Variants of an antibody Fv against a RelE/ParE family toxin

The target is a type II toxin-antitoxin system RelE/ParE family toxin from Campylobacterales: MVWNVEFVNEKAKSEFVELPQELLARGTRIIELLERKGNAVGEPHTKNIGDGLFEIRIKASNRIARSIYCYEVNKRIIVLLTFIKKSNKIPKNMLDLAKIKGF

The starting Fv, with VH and VL each numbered sequentially, is: VH: QVQLQQSGPRLVRPSQTLSLTCAISGDSVSNEGYGWSWIRQSPSRGLEWLGRTFADDSELNKYAVSVESRITVNPDTSRNQFTLQLNSVTPEDTALYYCARVDYPTGTWDLFEYWGQGTLVTVSS VL: QSALTQPASVSGSPGQSITISCTGTSSDIGGYDDIHWYQQHPDKAPKVLLYEVSKRPSGVSSRFSGSKSGNTASLTISGLQAEDQADYHCQSRTSYSPAVFGGGTKLTVL

This is the structural model for those sequences.
Amino acid sequence: MVWNVEFVNEKAKSEFVELPQELLARGTRIIELLERKGNAVGEPHTKNIGDGLFEIRIKASNRIARSIYCYEVNKRIIVLLTFIKKSNKIPKNMLDLAKIKGF
Amino acid sequence: QVQLQQSGPRLVRPSQTLSLTCAISGDSVSNEGYGWSWIRQSPSRGLEWLGRTFADDSELNKYAVSVESRITVNPDTSRNQFTLQLNSVTPEDTALYYCARVDYPTGTWDLFEYWGQGTLVTVSS
Amino acid sequence: QSALTQPASVSGSPGQSITISCTGTSSDIGGYDDIHWYQQHPDKAPKVLLYEVSKRPSGVSSRFSGSKSGNTASLTISGLQAEDQADYHCQSRTSYSPAVFGGGTKLTVL
């Protein structure tokens, strides 16, 4: 079973691929898991955050990143944005941006 | 300086298991920034990626579809090495086997930066 | 079976420029920028030559350049030298494999 993981635009792609190496390596591994398992992936790697949005939880040593994504038809997964986490909660401006991009 | 040193048998009989080891110096198999991969080379197929492992989560291991049912790649953090096991080999598995570190430089994915010296494995009766 | 198509061999004289092609589909070369080139001398392991289409690692000569158009990636070697005689391999990815390779190209410097 193969799912297609896409980035909504070039900015979303840049945010992800320009992560520091250990975060990029971890994030890449989780994207590969999503490509293989799709909606069967769950914690600790992904989490449903409501309103049709999901997060990839990227943790390496001393840093944490999040990628926000949604599902589309035909087994497509759309990555909307990626950021390095500075708090325990997703910043409201990032969540609002993800909702706009996902719709 | 990162170096990968391979070891293992050079002759394996059909139906047996091919086992190779890749010892790492100058880095750690458990380094979160890297993966560890096996790649083989033959005149008829060129380079062929076989699989990749990470020391911290076997769920994140990935294998080529062509060998998925027969392959296991395992890290060994206590010996700072990783291994290849390929079950039920046939003469078509005859190849030069390489281990490699998988790098993820910012901006790109799955770059094979450091390679072992290669082990020519012949599968024959 | 190689997922990507390269010419089996190319040749050139010292000082000339040559180009090695690597052709795939929209599912690999056309869809991803994770395109790498490796140089392999006889009895040696491959060595990274270019990554992400056109980026050169430290220590790789500016005579090596890369590009991509549609479903074809290209490696260009200018000012050929005897030491460039080697096998050249391209790599891309798909949604189901992080690494797919071309069949390799043997470059002969005449």

All structures and outcomes described here come from computational prediction, and none from measurement.

The first step is VH D110N, in CDR-H3, where Asp110 lies near the similarly charged Glu32 of the target. With this mutation the Fv ends up a far weaker predicted binder than the reference, the best design so far, which here is the starting one. No reliable binding pose emerges. Removing an apparent repulsion might be expected to help, so the contacts do not explain the loss.

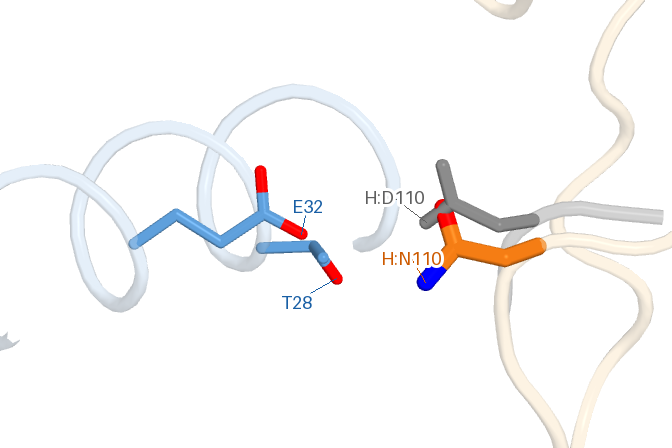
VH D110N, with the old side chain in gray, the new one in orange, and target Thr28 and Glu32 in blue. Each close-up shows one of several predicted models, with close polar atoms joined by dashes; some don't hold up in repeat predictions, and the text doesn't count them.

The next step combines VH Y34H+E59I+N61E. Tyr34 of CDR-H1 rests against target Gln21 and hydrogen bonds to it, while in CDR-H2 Glu59 lies against target Leu33 and Asn61 grazes target Arg36. Predicted binding after these mutations is far weaker. The Fv cannot be placed with confidence, and the loss cannot be assigned to any one of the three.

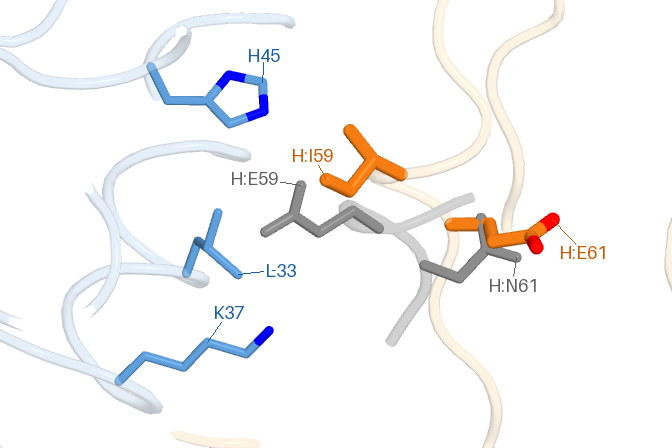
VH E59I+N61E, with target Leu33, Lys37 and His45.

VH D57A removes a CDR-H2 carboxylate that only brushes target His45. Compared with the reference, it is predicted to reduce affinity greatly. The modelled pose is uncertain, and so light an original contact does not account for the size of the effect.

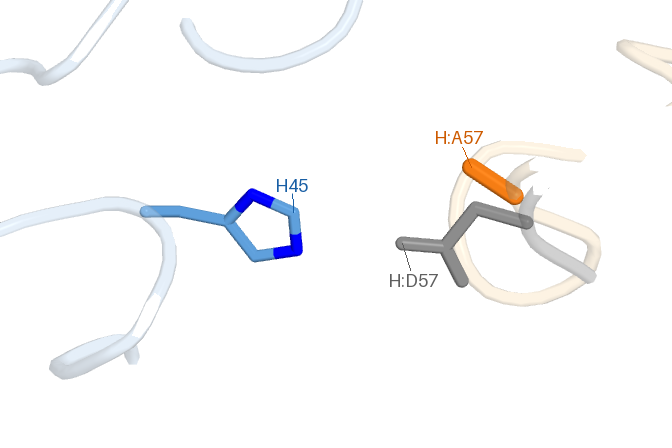
VH D57A, with target His45.

In CDR-L1, VL D33Q replaces an aspartate that forms a salt bridge with target Lys13. The mutation leaves computed binding essentially unchanged, and the reference is retained. Gln33 finds no lasting partner, and VH Asp110 no longer sits close to target Glu32. The bridge to Lys13 appears dispensable.

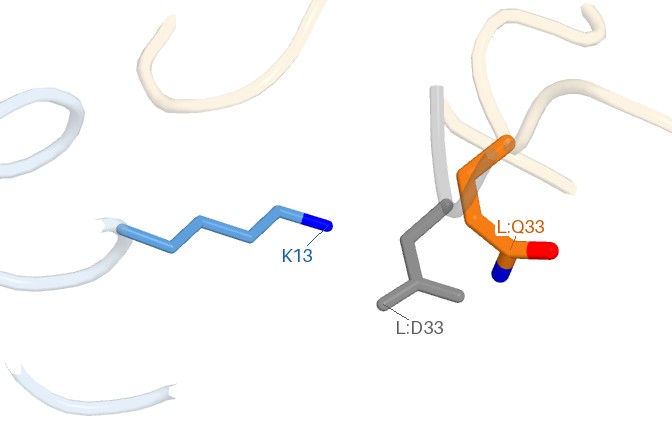
VL D33Q, with target Lys13.

VH R52G deletes the side chain of Arg52 in CDR-H2, which forms a salt bridge with target Glu32. With glycine swapped in, the Fv is predicted to be a much weaker binder. It has no dependable pose. Loss of the charge pair is a plausible cause, although glycine may also loosen the backbone.

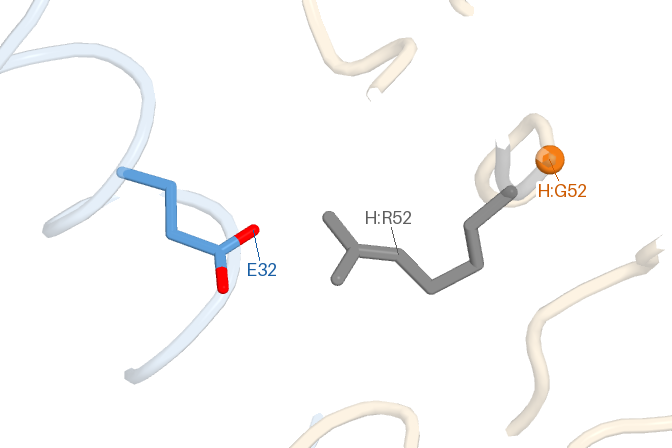
VH R52G, with target Glu32.

VH E59W puts tryptophan in place of the CDR-H2 glutamate that lies against target Leu33. Modelled binding after this mutation is far weaker. With no trustworthy pose to inspect, the added bulk and the lost charge both remain possible explanations.

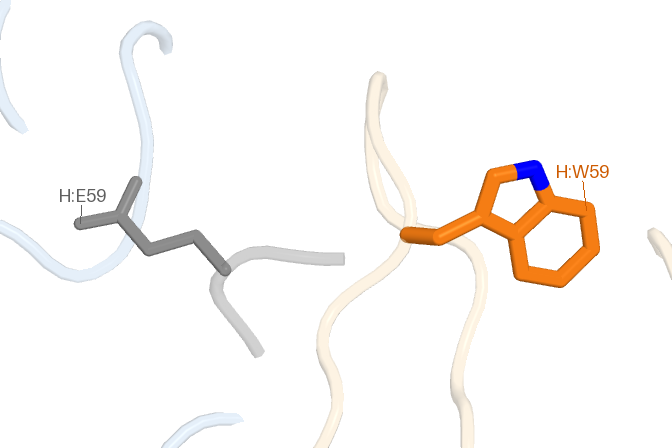
VH E59W, with the old binder laid onto the new pose and no target residue near enough to draw.

VH D110S returns to the aspartate near target Glu32, substituting a small hydroxyl side chain. Relative to the reference, it is predicted to reduce affinity sharply, and the pose is again unresolved. Since neither asparagine nor serine can stand in, the carboxylate may have a role that the target contacts do not reveal, perhaps in shaping CDR-H3.

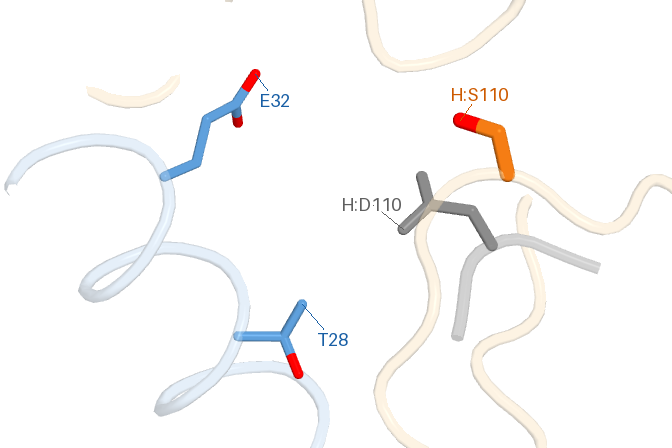
VH D110S, with target Thr28 and Glu32.

The following step is VH W109R. Trp109 of CDR-H3 lies against target Phe16, Thr28 and Ile31 and hydrogen bonds to Thr28. The mutation strengthens predicted binding, and this variant becomes the reference. Arg109 exchanges those contacts for a salt bridge with target Glu35, while the bridge from VL Asp33 to target Lys13 is lost. A flexible cation probably suits this acidic stretch of helix better than a large aromatic ring does.

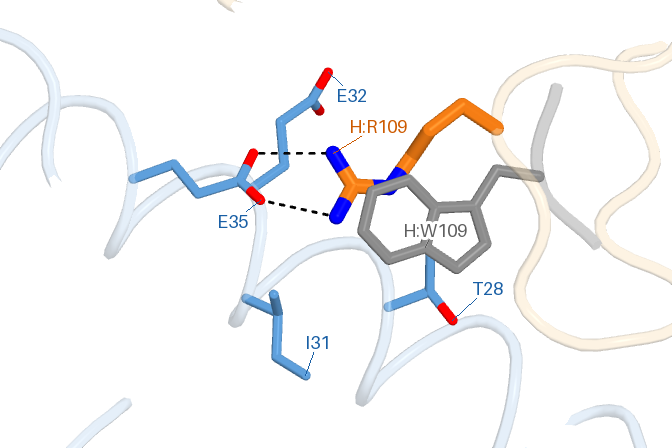
VH W109R, with the old binder laid onto the new pose, beside target Thr28, Ile31, Glu32 and Glu35.

VH E59W is now made in the Arg109 background, where Glu59 forms a salt bridge with target Lys37 and a hydrogen bond with target His45. The Fv ends up a far weaker binder in the prediction. Trp59 settles against target Leu33 but makes neither polar interaction, which suggests that hydrophobic contact here is poor compensation for the carboxylate.

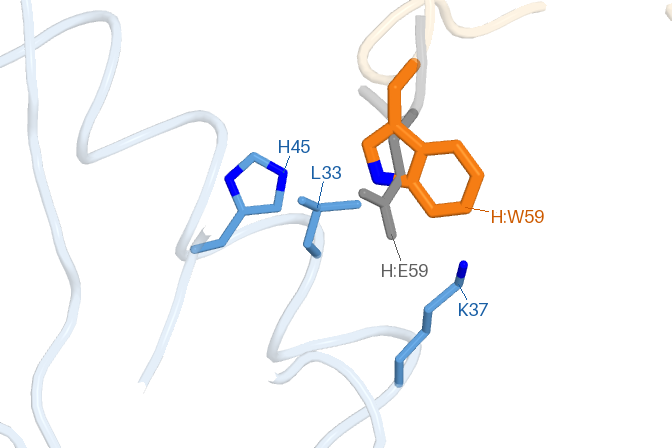
VH E59W, with target Leu33, Lys37 and His45.

VH T106N alters a CDR-H3 threonine in marginal contact with target Val17 and Leu24. Predicted binding afterwards is about the same, so the reference stands. Asn106 skims the same residues, and one small polar side chain seems to serve as well as the other.

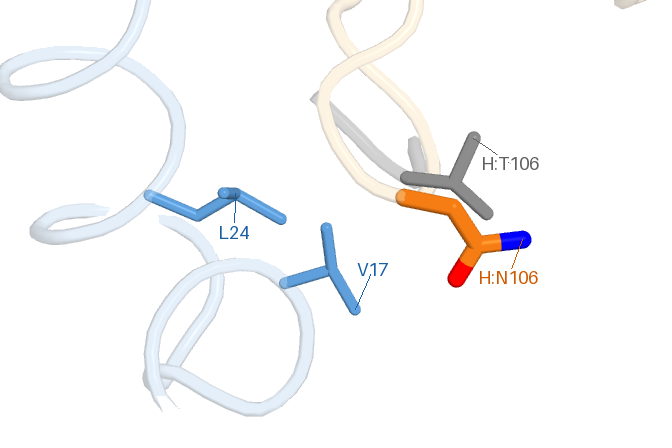
VH T106N, with target Val17 and Leu24.

VH T106F replaces the same threonine, next to target Val17 and Leu24, with an aromatic residue. Compared with the reference, it is expected to reduce affinity. Phe106 makes no more than glancing contact with these hydrophobic residues, so the ring probably adds bulk to the loop without being usefully buried.

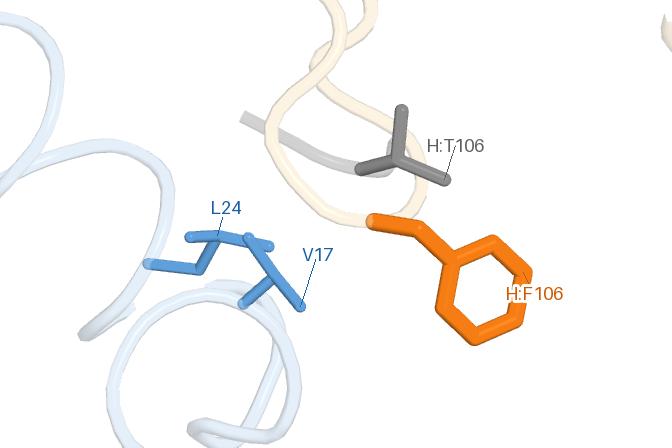
VH T106F, with target Val17 and Leu24.

VH G33A+T106G+E113A spans two loops. Gly33 of CDR-H1 lightly touches target Gln21, Glu22 and Ala25; in CDR-H3, Thr106 grazes target Val17 and Leu24, and Glu113 has no consistent target contact. Together the mutations strengthen modelled binding, and all three pass into the reference. Ala33 now fits against Gln21 and Glu22, whereas Gly106 stays marginal and Ala113 remains out of steady contact. The added methyl at position 33 may fill a small gap, but changes in loop flexibility or charge could matter as much, and this step does not separate them.

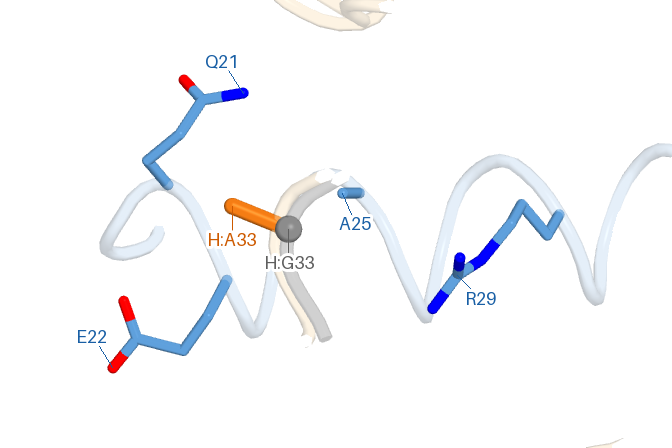
VH G33A, with target Gln21, Glu22, Ala25 and Arg29.

VH F54W enlarges the CDR-H2 ring that rests on target Arg29. The resulting Fv is predicted to bind much like the reference and is not carried forward. Trp54 keeps that contact and VH Lys62 comes to lie against target Arg36, but Arg29 loses its salt bridge with VH Asp56 and its contact with VH Tyr104. These shifts may roughly cancel.

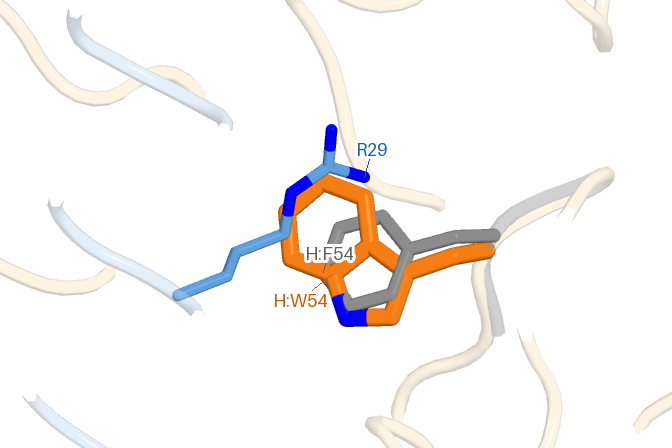
VH F54W, with target Arg29.

VH D57N converts Asp57, which in the current reference hydrogen bonds to target His45, into its amide. Computed binding after the mutation is weaker. Asn57 only brushes His45. Elsewhere, VH Arg109 gains contact with target Thr28, VH Tyr104 leaves target Arg29, and VH Arg52 is no longer near target Arg36. Taken with the alanine variant, this points to a preference for the carboxylate at position 57, since a neutral group of similar shape does not replace it.

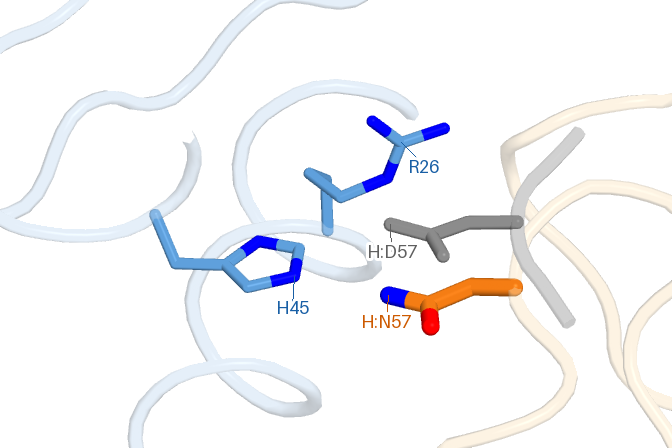
VH D57N, with target Arg26 and His45.

VH T108L changes a CDR-H3 threonine that just reaches target Thr28. Against the reference, it is predicted to lower affinity greatly. Leu108 contacts target Val17, while VH Glu32 loses a backbone hydrogen bond with target Arg29 and VH Arg52 parts from target Arg36. The larger side chain may shift the Fv on the target at a cost that the new contact cannot repay.

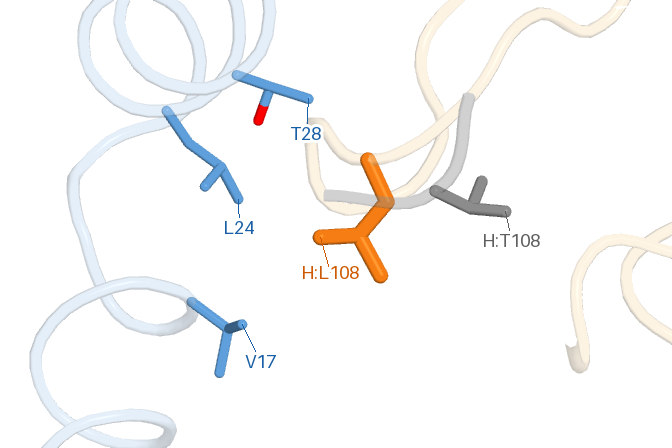
VH T108L, with target Val17, Leu24 and Thr28.

In CDR-H2, VH L60F replaces a leucine that sits against target Arg29 and Leu33. The mutation strengthens predicted binding and joins the reference. Phe60 keeps both partners and also reaches target Arg26, Ile30 and His45. VH Tyr34 regains its hydrogen bond to target Gln21, VH Arg52 moves away from the like charge of target Arg36, and VH Tyr104 gives up contact with target Ala25 and Arg29. The broad ring probably fills the space between the helix and His45 more completely than leucine does.

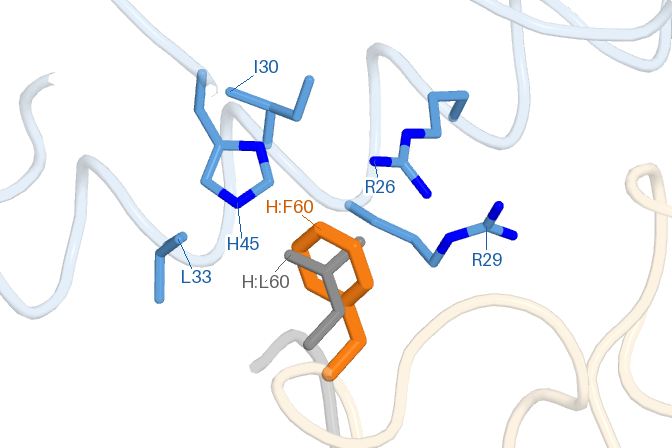
VH L60F, with target Arg26, Arg29, Ile30, Leu33 and His45.

VH F54D exchanges the ring resting on target Arg29 for a short acid. With aspartate swapped in, the Fv is expected to bind about as well as the reference, which is kept. Asp54 has no persistent target contact, and VH Asp56 loses its bridge to Arg29. Meanwhile VH Tyr104 returns to target Ala25 and Arg29, and VH Arg52 again approaches target Arg36. As both tryptophan and aspartate are tolerated, the ring at position 54 seems to contribute little that other residues cannot supply.

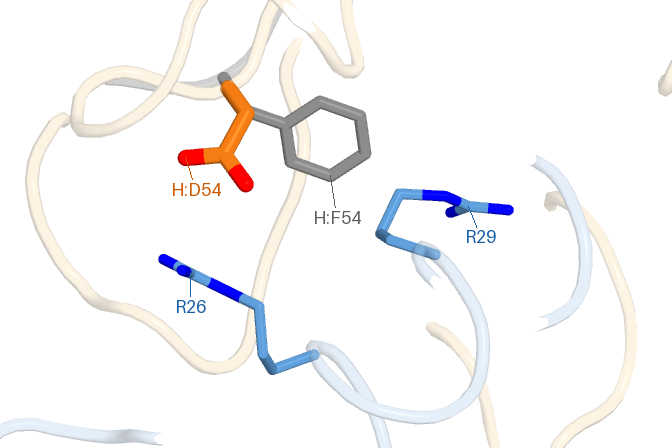
VH F54D, with target Arg26 and Arg29.

VH A33K places a long, basic side chain where alanine meets target Gln21 and Glu22. Predicted binding after the mutation is about the same, and alanine stays. Lys33 touches the same residues without forming a salt bridge to Glu22. A hydrogen bond appears between VH Asp57 and target His45, as do backbone hydrogen bonds linking VH Glu59 with target Arg36 and VH Tyr104 with target Gln21. In return, VH Tyr34 loses its bond to Gln21, VH Glu32 its contact with Glu22, and VH Phe60 its contact with target Arg26. The gains and losses appear to balance.

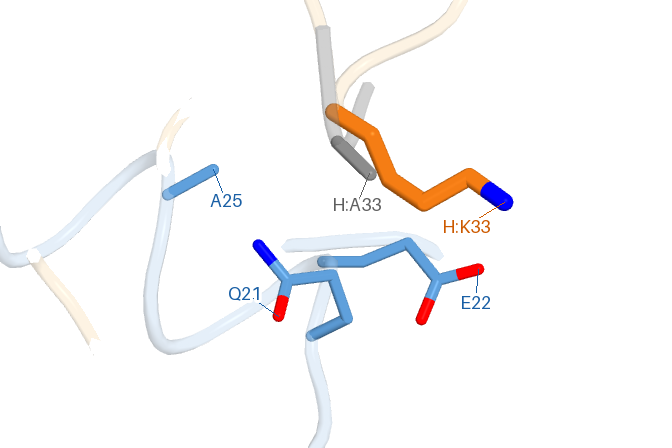
VH A33K, with target Gln21, Glu22 and Ala25.

The best design of the series carries VH G33A+L60F+T106G+W109R+E113A with an unchanged VL. Its interface is modelled with confidence, and it is predicted to bind far more strongly than the starting Fv. Its sequence is: VH: QVQLQQSGPRLVRPSQTLSLTCAISGDSVSNEAYGWSWIRQSPSRGLEWLGRTFADDSEFNKYAVSVESRITVNPDTSRNQFTLQLNSVTPEDTALYYCARVDYPGGTRDLFAYWGQGTLVTVSS VL: QSALTQPASVSGSPGQSITISCTGTSSDIGGYDDIHWYQQHPDKAPKVLLYEVSKRPSGVSSRFSGSKSGNTASLTISGLQAEDQADYHCQSRTSYSPAVFGGGTKLTVL

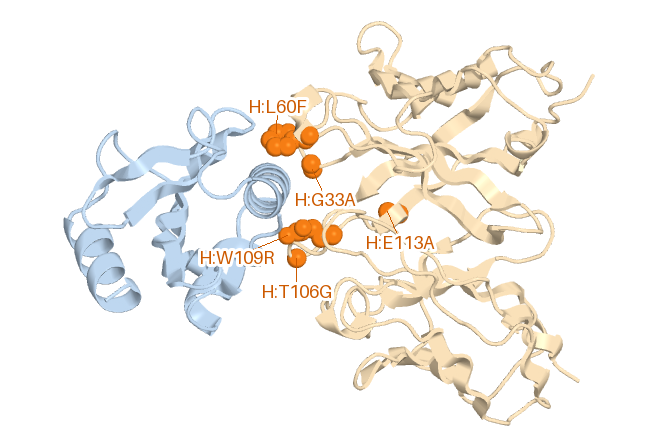
The whole final complex, with the target in pale blue, the Fv in pale orange, and the side chains that differ from the start as orange spheres.

The predictions favor a binder that matches the charges along the target's helical surface from Gln21 to Lys37 and covers the hydrophobic patch among them. CDR-H2 carries much of this interface. In the best design, VH Asp56 pairs with target Arg26 and Arg29, VH Asp57 with Arg26, and VH Glu59 with target Lys37 and His45, and the substitutions at 57 and 59 support keeping acids there. The target's acids call for arginine, at VH 52 for Glu32 and at VH 109 for Glu35. At VH 60, phenylalanine is preferred to leucine over target Ile30, Leu33 and their neighbors. VL Arg93 also bridges to target Glu35, and VH Glu32 hydrogen bonds to target Ser61, but neither these two nor VH Asp56 is tested by mutation.

The models are tolerant at VH 54 and VL 33, and accept alanine or lysine at VH 33. Small residues at VH 33, 106 and 113 are favored as a set, with their individual shares unknown. The predictions argue against bulky hydrophobic replacements at VH 59, 106 and 108, and against removing the charges of VH Arg52, Asp57 or Glu59. They also favor keeping VH Asp110, despite its apparently unfavorable position beside target Glu32.